Substitutions in a nanobody designed against a Bacillus initiation factor 2B subunit 1/2 family protein

Target, a Bacillus initiation factor 2B subunit 1/2 family protein (possibly a single domain): MNIQPTFSQSVEWKDNYIQLLNQQALPERTEYLKLTSIEEVYDSIVTLKVTEERDIRVTAAFGLALAALAYPACDLEEWRAQLKADRDYLEKSNPTVNKLSSCLDRMMQSITDAKTINEAKTDLIHEAIKIQIQEENE

Starting nanobody, numbered sequentially along the chain: QVQLVESGGGLVRTGGSLRLSCAASGSTFSIVATKWYRQAPGLQREWIATIFINEFRLYASSVEGRFTGSRENEETVYLYLNNLEPEDTAVYYCEVLVWGSLYSYWGQGTQVTVSS

Predicted structure:
Amino acid sequence: MNIQPTFSQSVEWKDNYIQLLNQQALPERTEYLKLTSIEEVYDSIVTLKVTEERDIRVTAAFGLALAALAYPACDLEEWRAQLKADRDYLEKSNPTVNKLSSCLDRMMQSITDAKTINEAKTDLIHEAIKIQIQEENE
Amino acid sequence: QVQLVESGGGLVRTGGSLRLSCAASGSTFSIVATKWYRQAPGLQREWIATIFINEFRLYASSVEGRFTGSRENEETVYLYLNNLEPEDTAVYYCEVLVWGSLYSYWGQGTQVTVSS
Repeated sequence: MNIQPTFSQSVEWKDNYIQLLNQQALPERTEYLKLTSIEEVYDSIVTLKVTEERDIRVTAAFGLALAALAYPACDLEEWRAQLKADRDYLEKSNPTVNKLSSCLDRMMQSITDAKTINEAKTDLIHEAIKIQIQEENE
Repeated sequence: QVQLVESGGGLVRTGGSLRLSCAASGSTFSIVATKWYRQAPGLQREWIATIFINEFRLYASSVEGRFTGSRENEETVYLYLNNLEPEDTAVYYCEVLVWGSLYSYWGQGTQVTVSS
């Protein structure tokens, strides 16, 4: 018998953006932010729009996947180099969050075996979703 | 336990079409993502398509424009193979991620053979 998990409403992956519950607006109002770039993801973490450590890890994982969808035309090695730089960028958004570095490293590891950029994009999104599921079960 | 069954393979002529299905059976669950792969004899397994729970789809360049994935319901995903060529001959596999599991599930594969 399978029981569907209850996902957090704080962070949701949408087709090409992240929907994030703005913690700064609570409890007065429920406001969702539409994050369309890695810079918006970074800013949301730095300015405490997301504050729980599990949600920060999930937001960062989706932020890395979001950035990777938008890289300009390049070969796979250049694509990987851009991803590594963005991984390092997101790590700096809150260096005190437990396991943020290892979460981002898990994302980097997920694309090690990919042979094409589109396969790598698939692997990143898939891994970010797995991270979210794991964080919801802990 | 989740059981995964690929089906819909067969023999078709060049230019033909097939619909593959990837069906997960069990009491109740939802497929979050379905990856499709194929493996021709003597070659390494090739990723060809991913169908996410939402509208997002990614394809390998070798099949883009010819293959289309769709989600039928929470338990079944289709892959439509159009304008098939002999080079598409392979065993086709699906791998699924379901809600509440950290493990992916694999099927046993379905053979697609394209004759000239």

All structures and effects on binding were computed, and none was checked by experiment.

Variant 1 had histidine in place of Phe52 in CDR2 of the starting nanobody, the first reference. Predicted affinity fell sharply. The phenylalanine had rested against target Thr122, Ile125 and Ile129, whereas the variant could not be positioned reliably. A polar ring may have been a poor match for this largely nonpolar helical surface.

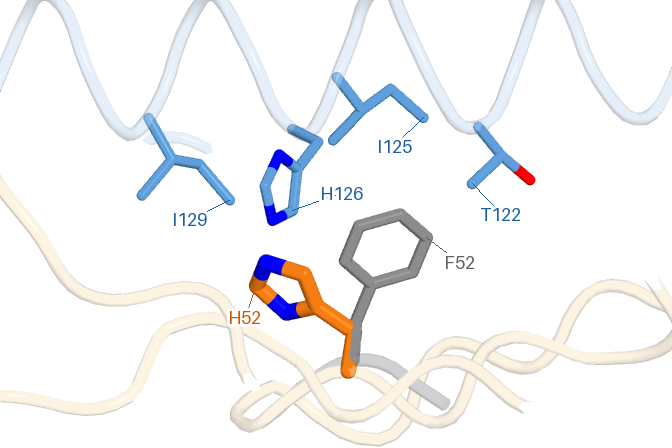
Histidine in place of Phe52, overlaid on the earlier pose near target Thr122, Ile125, His126 and Ile129, with the old side chain gray, the new orange and target residues blue. Only one of the repeated predictions is pictured each time, with dashes for its possible hydrogen bonds; the text counts only contacts that most of the models share.

Isoleucine in place of Leu97 in CDR3, variant 2, was predicted to be very harmful. Leucine had contacted target His126 and Lys130, and no dependable binding mode emerged with its isomer. Both are hydrophobic, so branching closer to the backbone was a plausible cause.

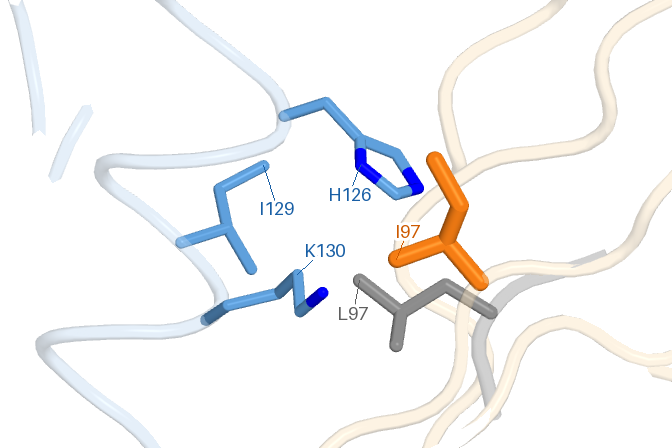
Isoleucine in place of Leu97, overlaid on the earlier pose near target His126, Ile129 and Lys130.

With isoleucine in place of Ala33 in CDR1, variant 3, predicted affinity rose. Alanine had only grazed target His126, while isoleucine packed against both His126 and Ile129, probably filling spare room beside the helix. Nanobody Leu102 also reached target Ile133, although Trp47, Phe52 and Phe56 lost contact with target Thr122, Ile129 and Ile125, respectively. This variant became the reference.

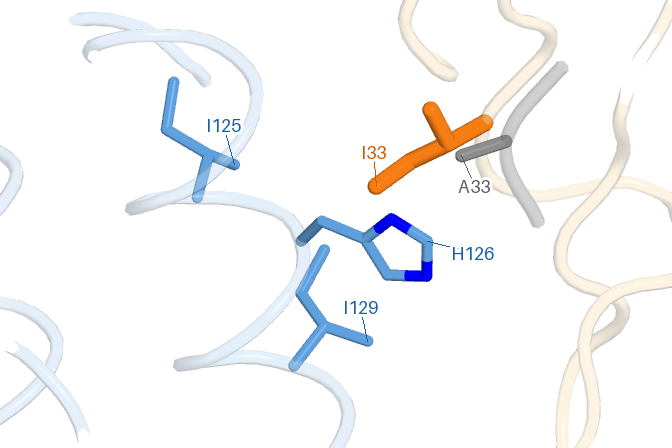
Isoleucine in place of Ala33, with target Ile125, His126 and Ile129.

Variant 4 carried tyrosine in place of Phe52, and the modelled interface deteriorated severely. Phenylalanine had lain against target Ile125, but with the added hydroxyl the nanobody's placement became uncertain. Together with the histidine result, this suggested that the site accommodated polar rings badly.

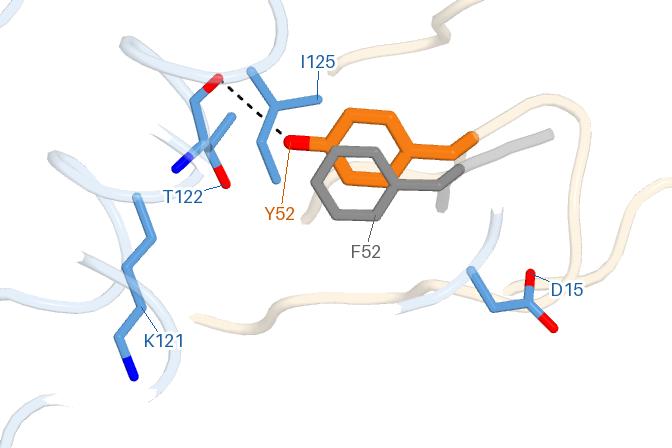
Tyrosine in place of Phe52, with target Asp15, Lys121, Thr122 and Ile125.

Variant 5 combined phenylalanine in place of Ile33 with glutamate in place of Ser101 in CDR3. Predicted affinity decreased greatly. Residue 33 kept target His126 but lost Ile129, and nanobody Leu97 separated from both. Glutamate, like serine, only brushed target Ile133. The bulky ring may have disturbed neighboring packing, though the two effects could not be separated.

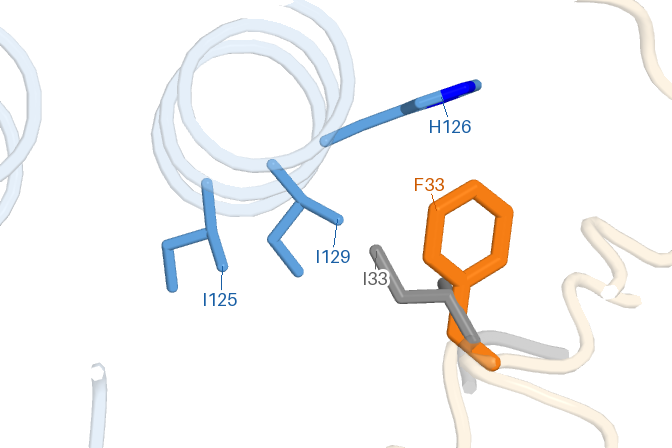
Phenylalanine in place of Ile33, with target Ile125, His126 and Ile129.

Tyrosine in place of Leu58 in CDR2 and glutamate in place of Gly100 in CDR3, variant 6, were expected to reduce affinity drastically. Leucine had packed against target Lys121 and Thr122, and glycine had lain at the fringe of target Phe7, Ile133 and Asn137. No credible arrangement of the complex remained, and either larger side chain could have caused crowding.

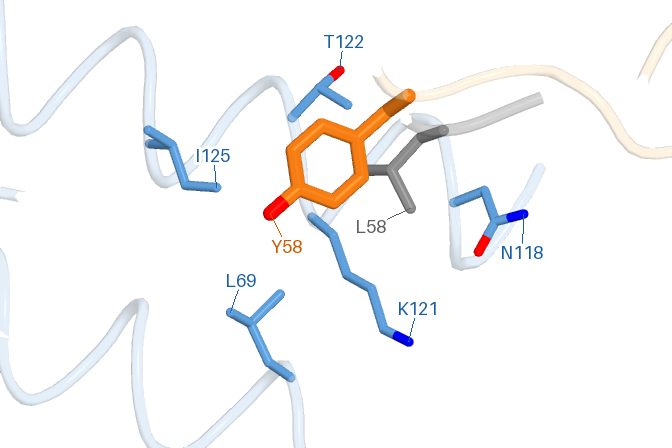
Tyrosine in place of Leu58, with target Leu69, Asn118, Lys121, Thr122 and Ile125.

Variant 7 had threonine in place of Ser30 in CDR1 and valine in place of Ile53 in CDR2. Predicted affinity was essentially unchanged, and the reference was retained. Serine had skimmed target Ile3, and isoleucine had packed against Ile3 and Gln4. Neither replacement touched the target consistently, while nanobody Trp99 gained target Gln132. Contacts with the target's N-terminus therefore appeared dispensable.

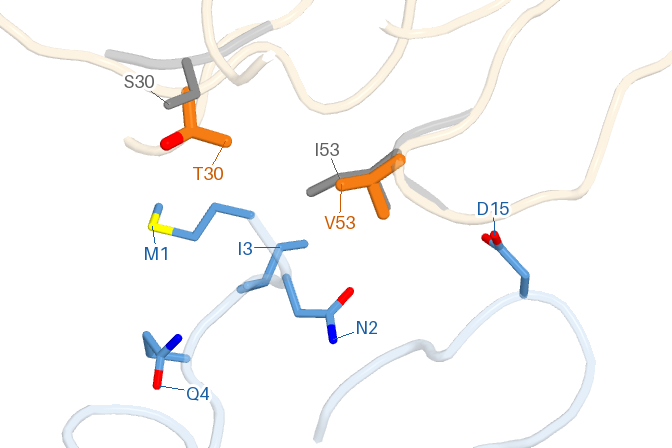
Valine in place of Ile53 and threonine in place of Ser30, with target Met1, Asn2, Ile3, Gln4 and Asp15.

In variant 8, glutamate in place of Gly100 and aspartate in place of Ser101 were predicted to be harmful. Both positions lost their slight contact with the target, including Ile133, and nanobody Asn54 and Phe56 lost interactions with target Asp15. Carboxylates may have been unwelcome near target Phe7 and Ile133. The milder decline than in variant 6, which shared Glu100, hinted that Tyr58 had contributed there.

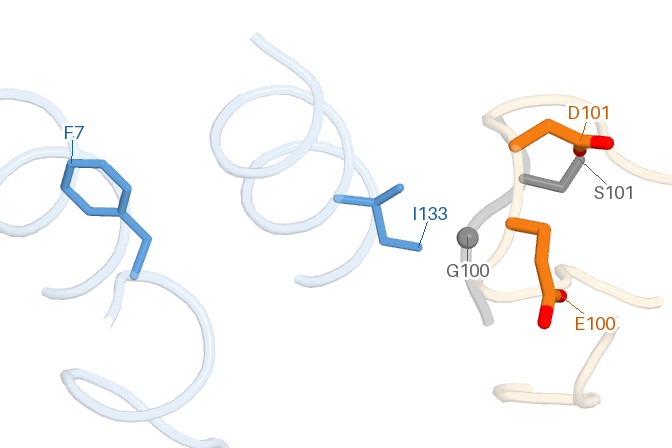
Glutamate in place of Gly100 and aspartate in place of Ser101, with target Phe7 and Ile133.

Variant 9 paired tyrosine in place of Phe52 with glycine in place of Leu102 in CDR3. Predicted affinity fell steeply. Glycine removed a side chain that had covered target Ile133 and Gln134, and the binding mode was unresolved. Tyr52 alone had produced a similar outcome, so the cost of glycine remained unknown.

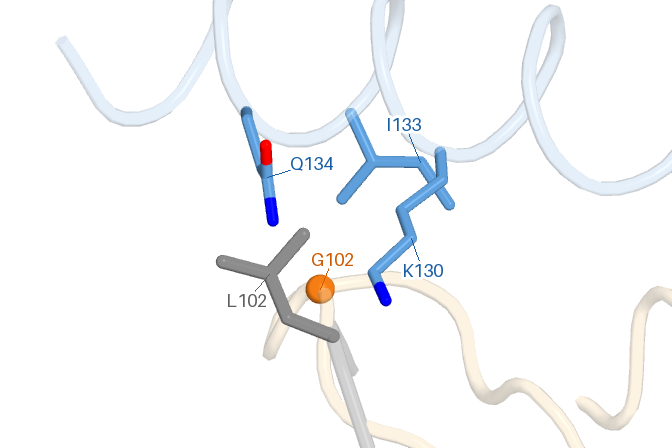
Glycine in place of Leu102, with target Lys130, Ile133 and Gln134.

Glycine in place of Ser30, variant 10, was predicted to be harmless but brought no gain, leaving the reference unchanged. Both residues made only glancing contact with target Ile3, against which nanobody Phe29 now packed. The serine hydroxyl seemed to contribute little.

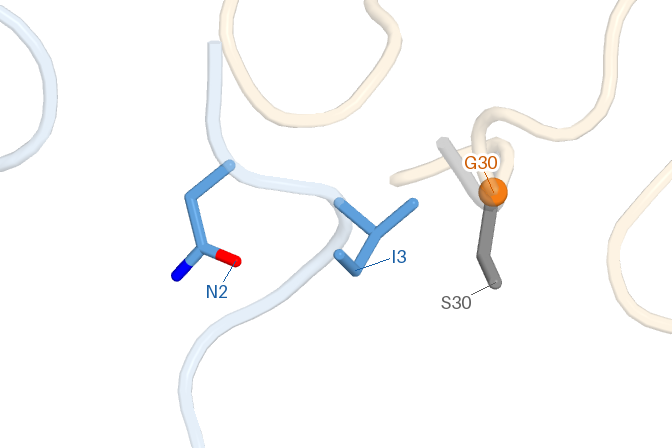
Glycine in place of Ser30, with target Asn2 and Ile3.

Variant 11 introduced leucine in place of Phe29 in CDR1 and lysine in place of Ile53. The modelled interface improved. Residue 29 had no persistent target contact before or after. Residue 53 exchanged packing on target Ile3 and Gln4 for a marginal approach to Asp15. Nanobody Trp99 gained target Gln132, and Asn54 lost a hydrogen bond to target Asp15. Attraction between lysine and aspartate may have helped, but no salt bridge appeared and neither substitution was tested alone. Both were carried forward in the new reference.

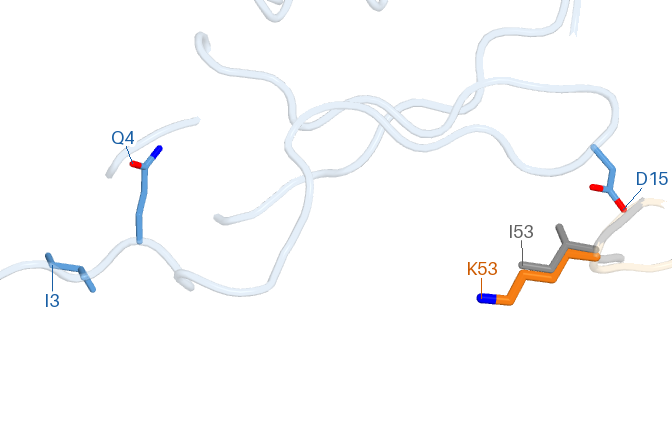
Lysine in place of Ile53, with target Ile3, Gln4 and Asp15.

With tyrosine in place of Phe56 and glutamate in place of Leu58, both in CDR2 of variant 12, predicted affinity decreased markedly. Phenylalanine had contacted target Asp15 and Leu69, with a backbone hydrogen bond to the former, and leucine had lain against target Lys121. The variant could not be placed with confidence. Added polarity may have disrupted this packing, despite the possible charge pairing with Lys121.

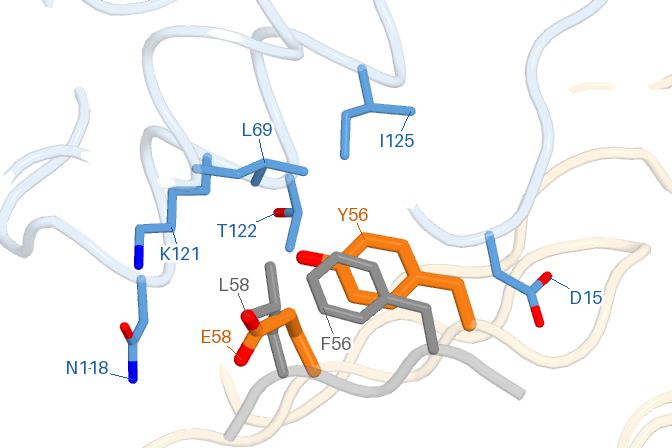
Glutamate in place of Leu58 and tyrosine in place of Phe56, with target Asp15, Leu69, Asn118, Lys121, Thr122 and Ile125.

Variant 13 had serine in place of Phe52 and isoleucine in place of Leu102. Predicted affinity held about level, and the reference stayed. Serine traded packing on target Ile125 for a hydrogen bond to Asp15, while residue 102 kept target Gln134 but lost Ile133. Nanobody Phe56 took up target Ile125 and Trp47 regained Thr122, although Lys35 and Asn54 lost interactions. A ring at position 52 was thus not essential here, perhaps because serine was small enough to let its neighbors compensate.

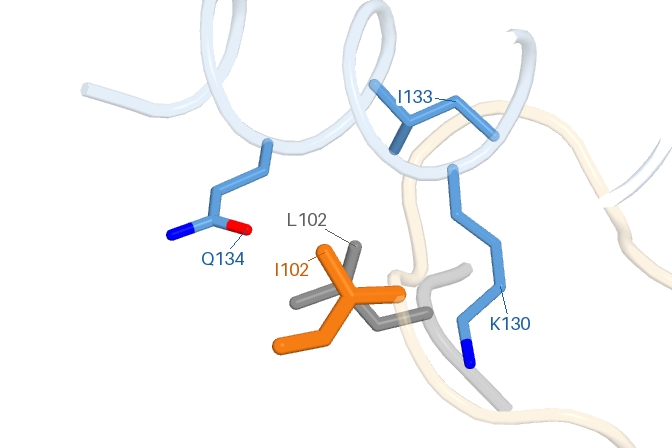
Isoleucine in place of Leu102, with target Lys130, Ile133 and Gln134.

Isoleucine in place of Asn54 in CDR2, variant 14, was expected to reduce affinity. Both residues packed against target Asp15, but the backbone hydrogen bond disappeared. A branched, nonpolar residue probably suited this charged loop less well, or shifted the nanobody backbone.

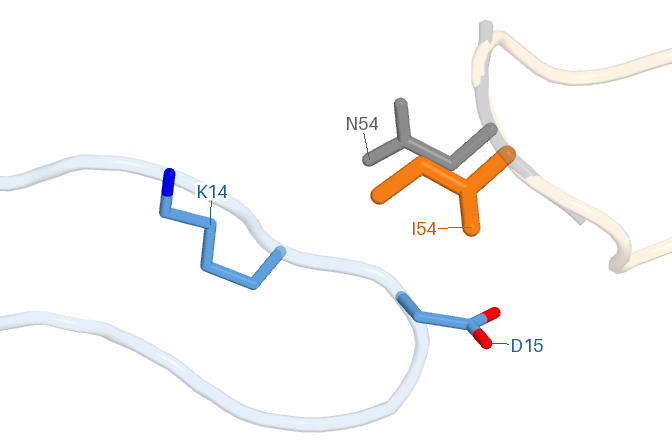
Isoleucine in place of Asn54, with target Lys14 and Asp15.

Variant 15 carried leucine in place of Phe56 and threonine in place of Ser104 in CDR3. Predicted affinity increased. Leucine preserved the packing on target Asp15 and Leu69 and the backbone hydrogen bond, and threonine, like serine, scarcely reached target His126. Nanobody Asn54 gained target Lys14, but Leu97 lost target His126 and Glu55 approached the like-charged target Asp15. These contacts did not clearly explain the gain or assign it to either substitution. The variant became the reference.

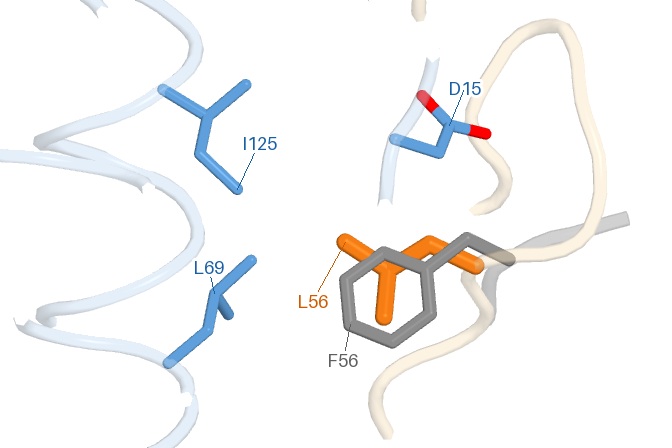
Leucine in place of Phe56, with target Asp15, Leu69 and Ile125.

Variant 15 was the best design overall, with a confidently modelled interface and much higher predicted affinity than the starting nanobody. It retained Leu29, Ile33, Lys53, Leu56 and Thr104.

Final nanobody: QVQLVESGGGLVRTGGSLRLSCAASGSTLSIVITKWYRQAPGLQREWIATIFKNELRLYASSVEGRFTGSRENEETVYLYLNNLEPEDTAVYYCEVLVWGSLYTYWGQGTQVTVSS

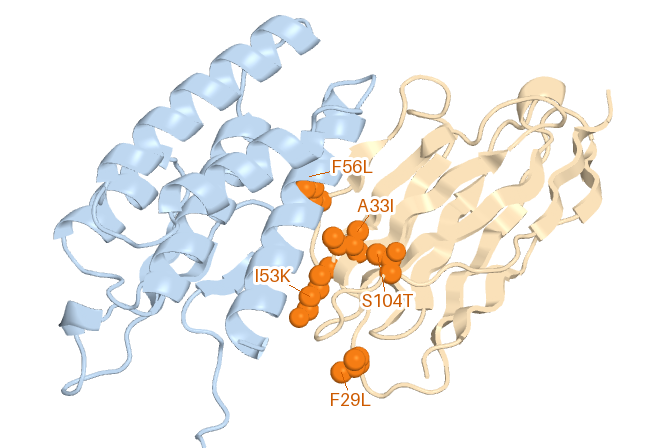
The final complex, with the target pale blue, the nanobody pale orange and side chains differing from the start as orange spheres.

The predictions favored hydrophobic side chains of suitable shape along the target helix. Nanobody Ile33, the only gain traced to a single substitution, covered target His126 and Ile129. Phe52 met target Ile125, Leu58 met Asn118 and Lys121, Leu97 met Ile129, and Leu102 met Lys130, Ile133 and Gln134. Other nanobody contacts persisted but were never varied: Lys35 formed a salt bridge with target Asp123, Thr50 and the Tyr59 backbone contact supplied hydrogen bonds to target Thr122 and Asn118, and Trp47 and Trp99 packed near opposite ends of the helical patch. Beside target Asp15 and Leu69, the models favored asparagine at nanobody position 54 and a nonpolar residue at 56, with their backbone hydrogen bonds intact.

The predictions argued against histidine or tyrosine at nanobody position 52, where serine was tolerated in a paired variant, and against isoleucine at 54 or 97. With less certainty, because they occurred only in pairs, they also disfavored phenylalanine at 33, tyrosine at 56, tyrosine or glutamate at 58, and acidic residues at 100 and 101.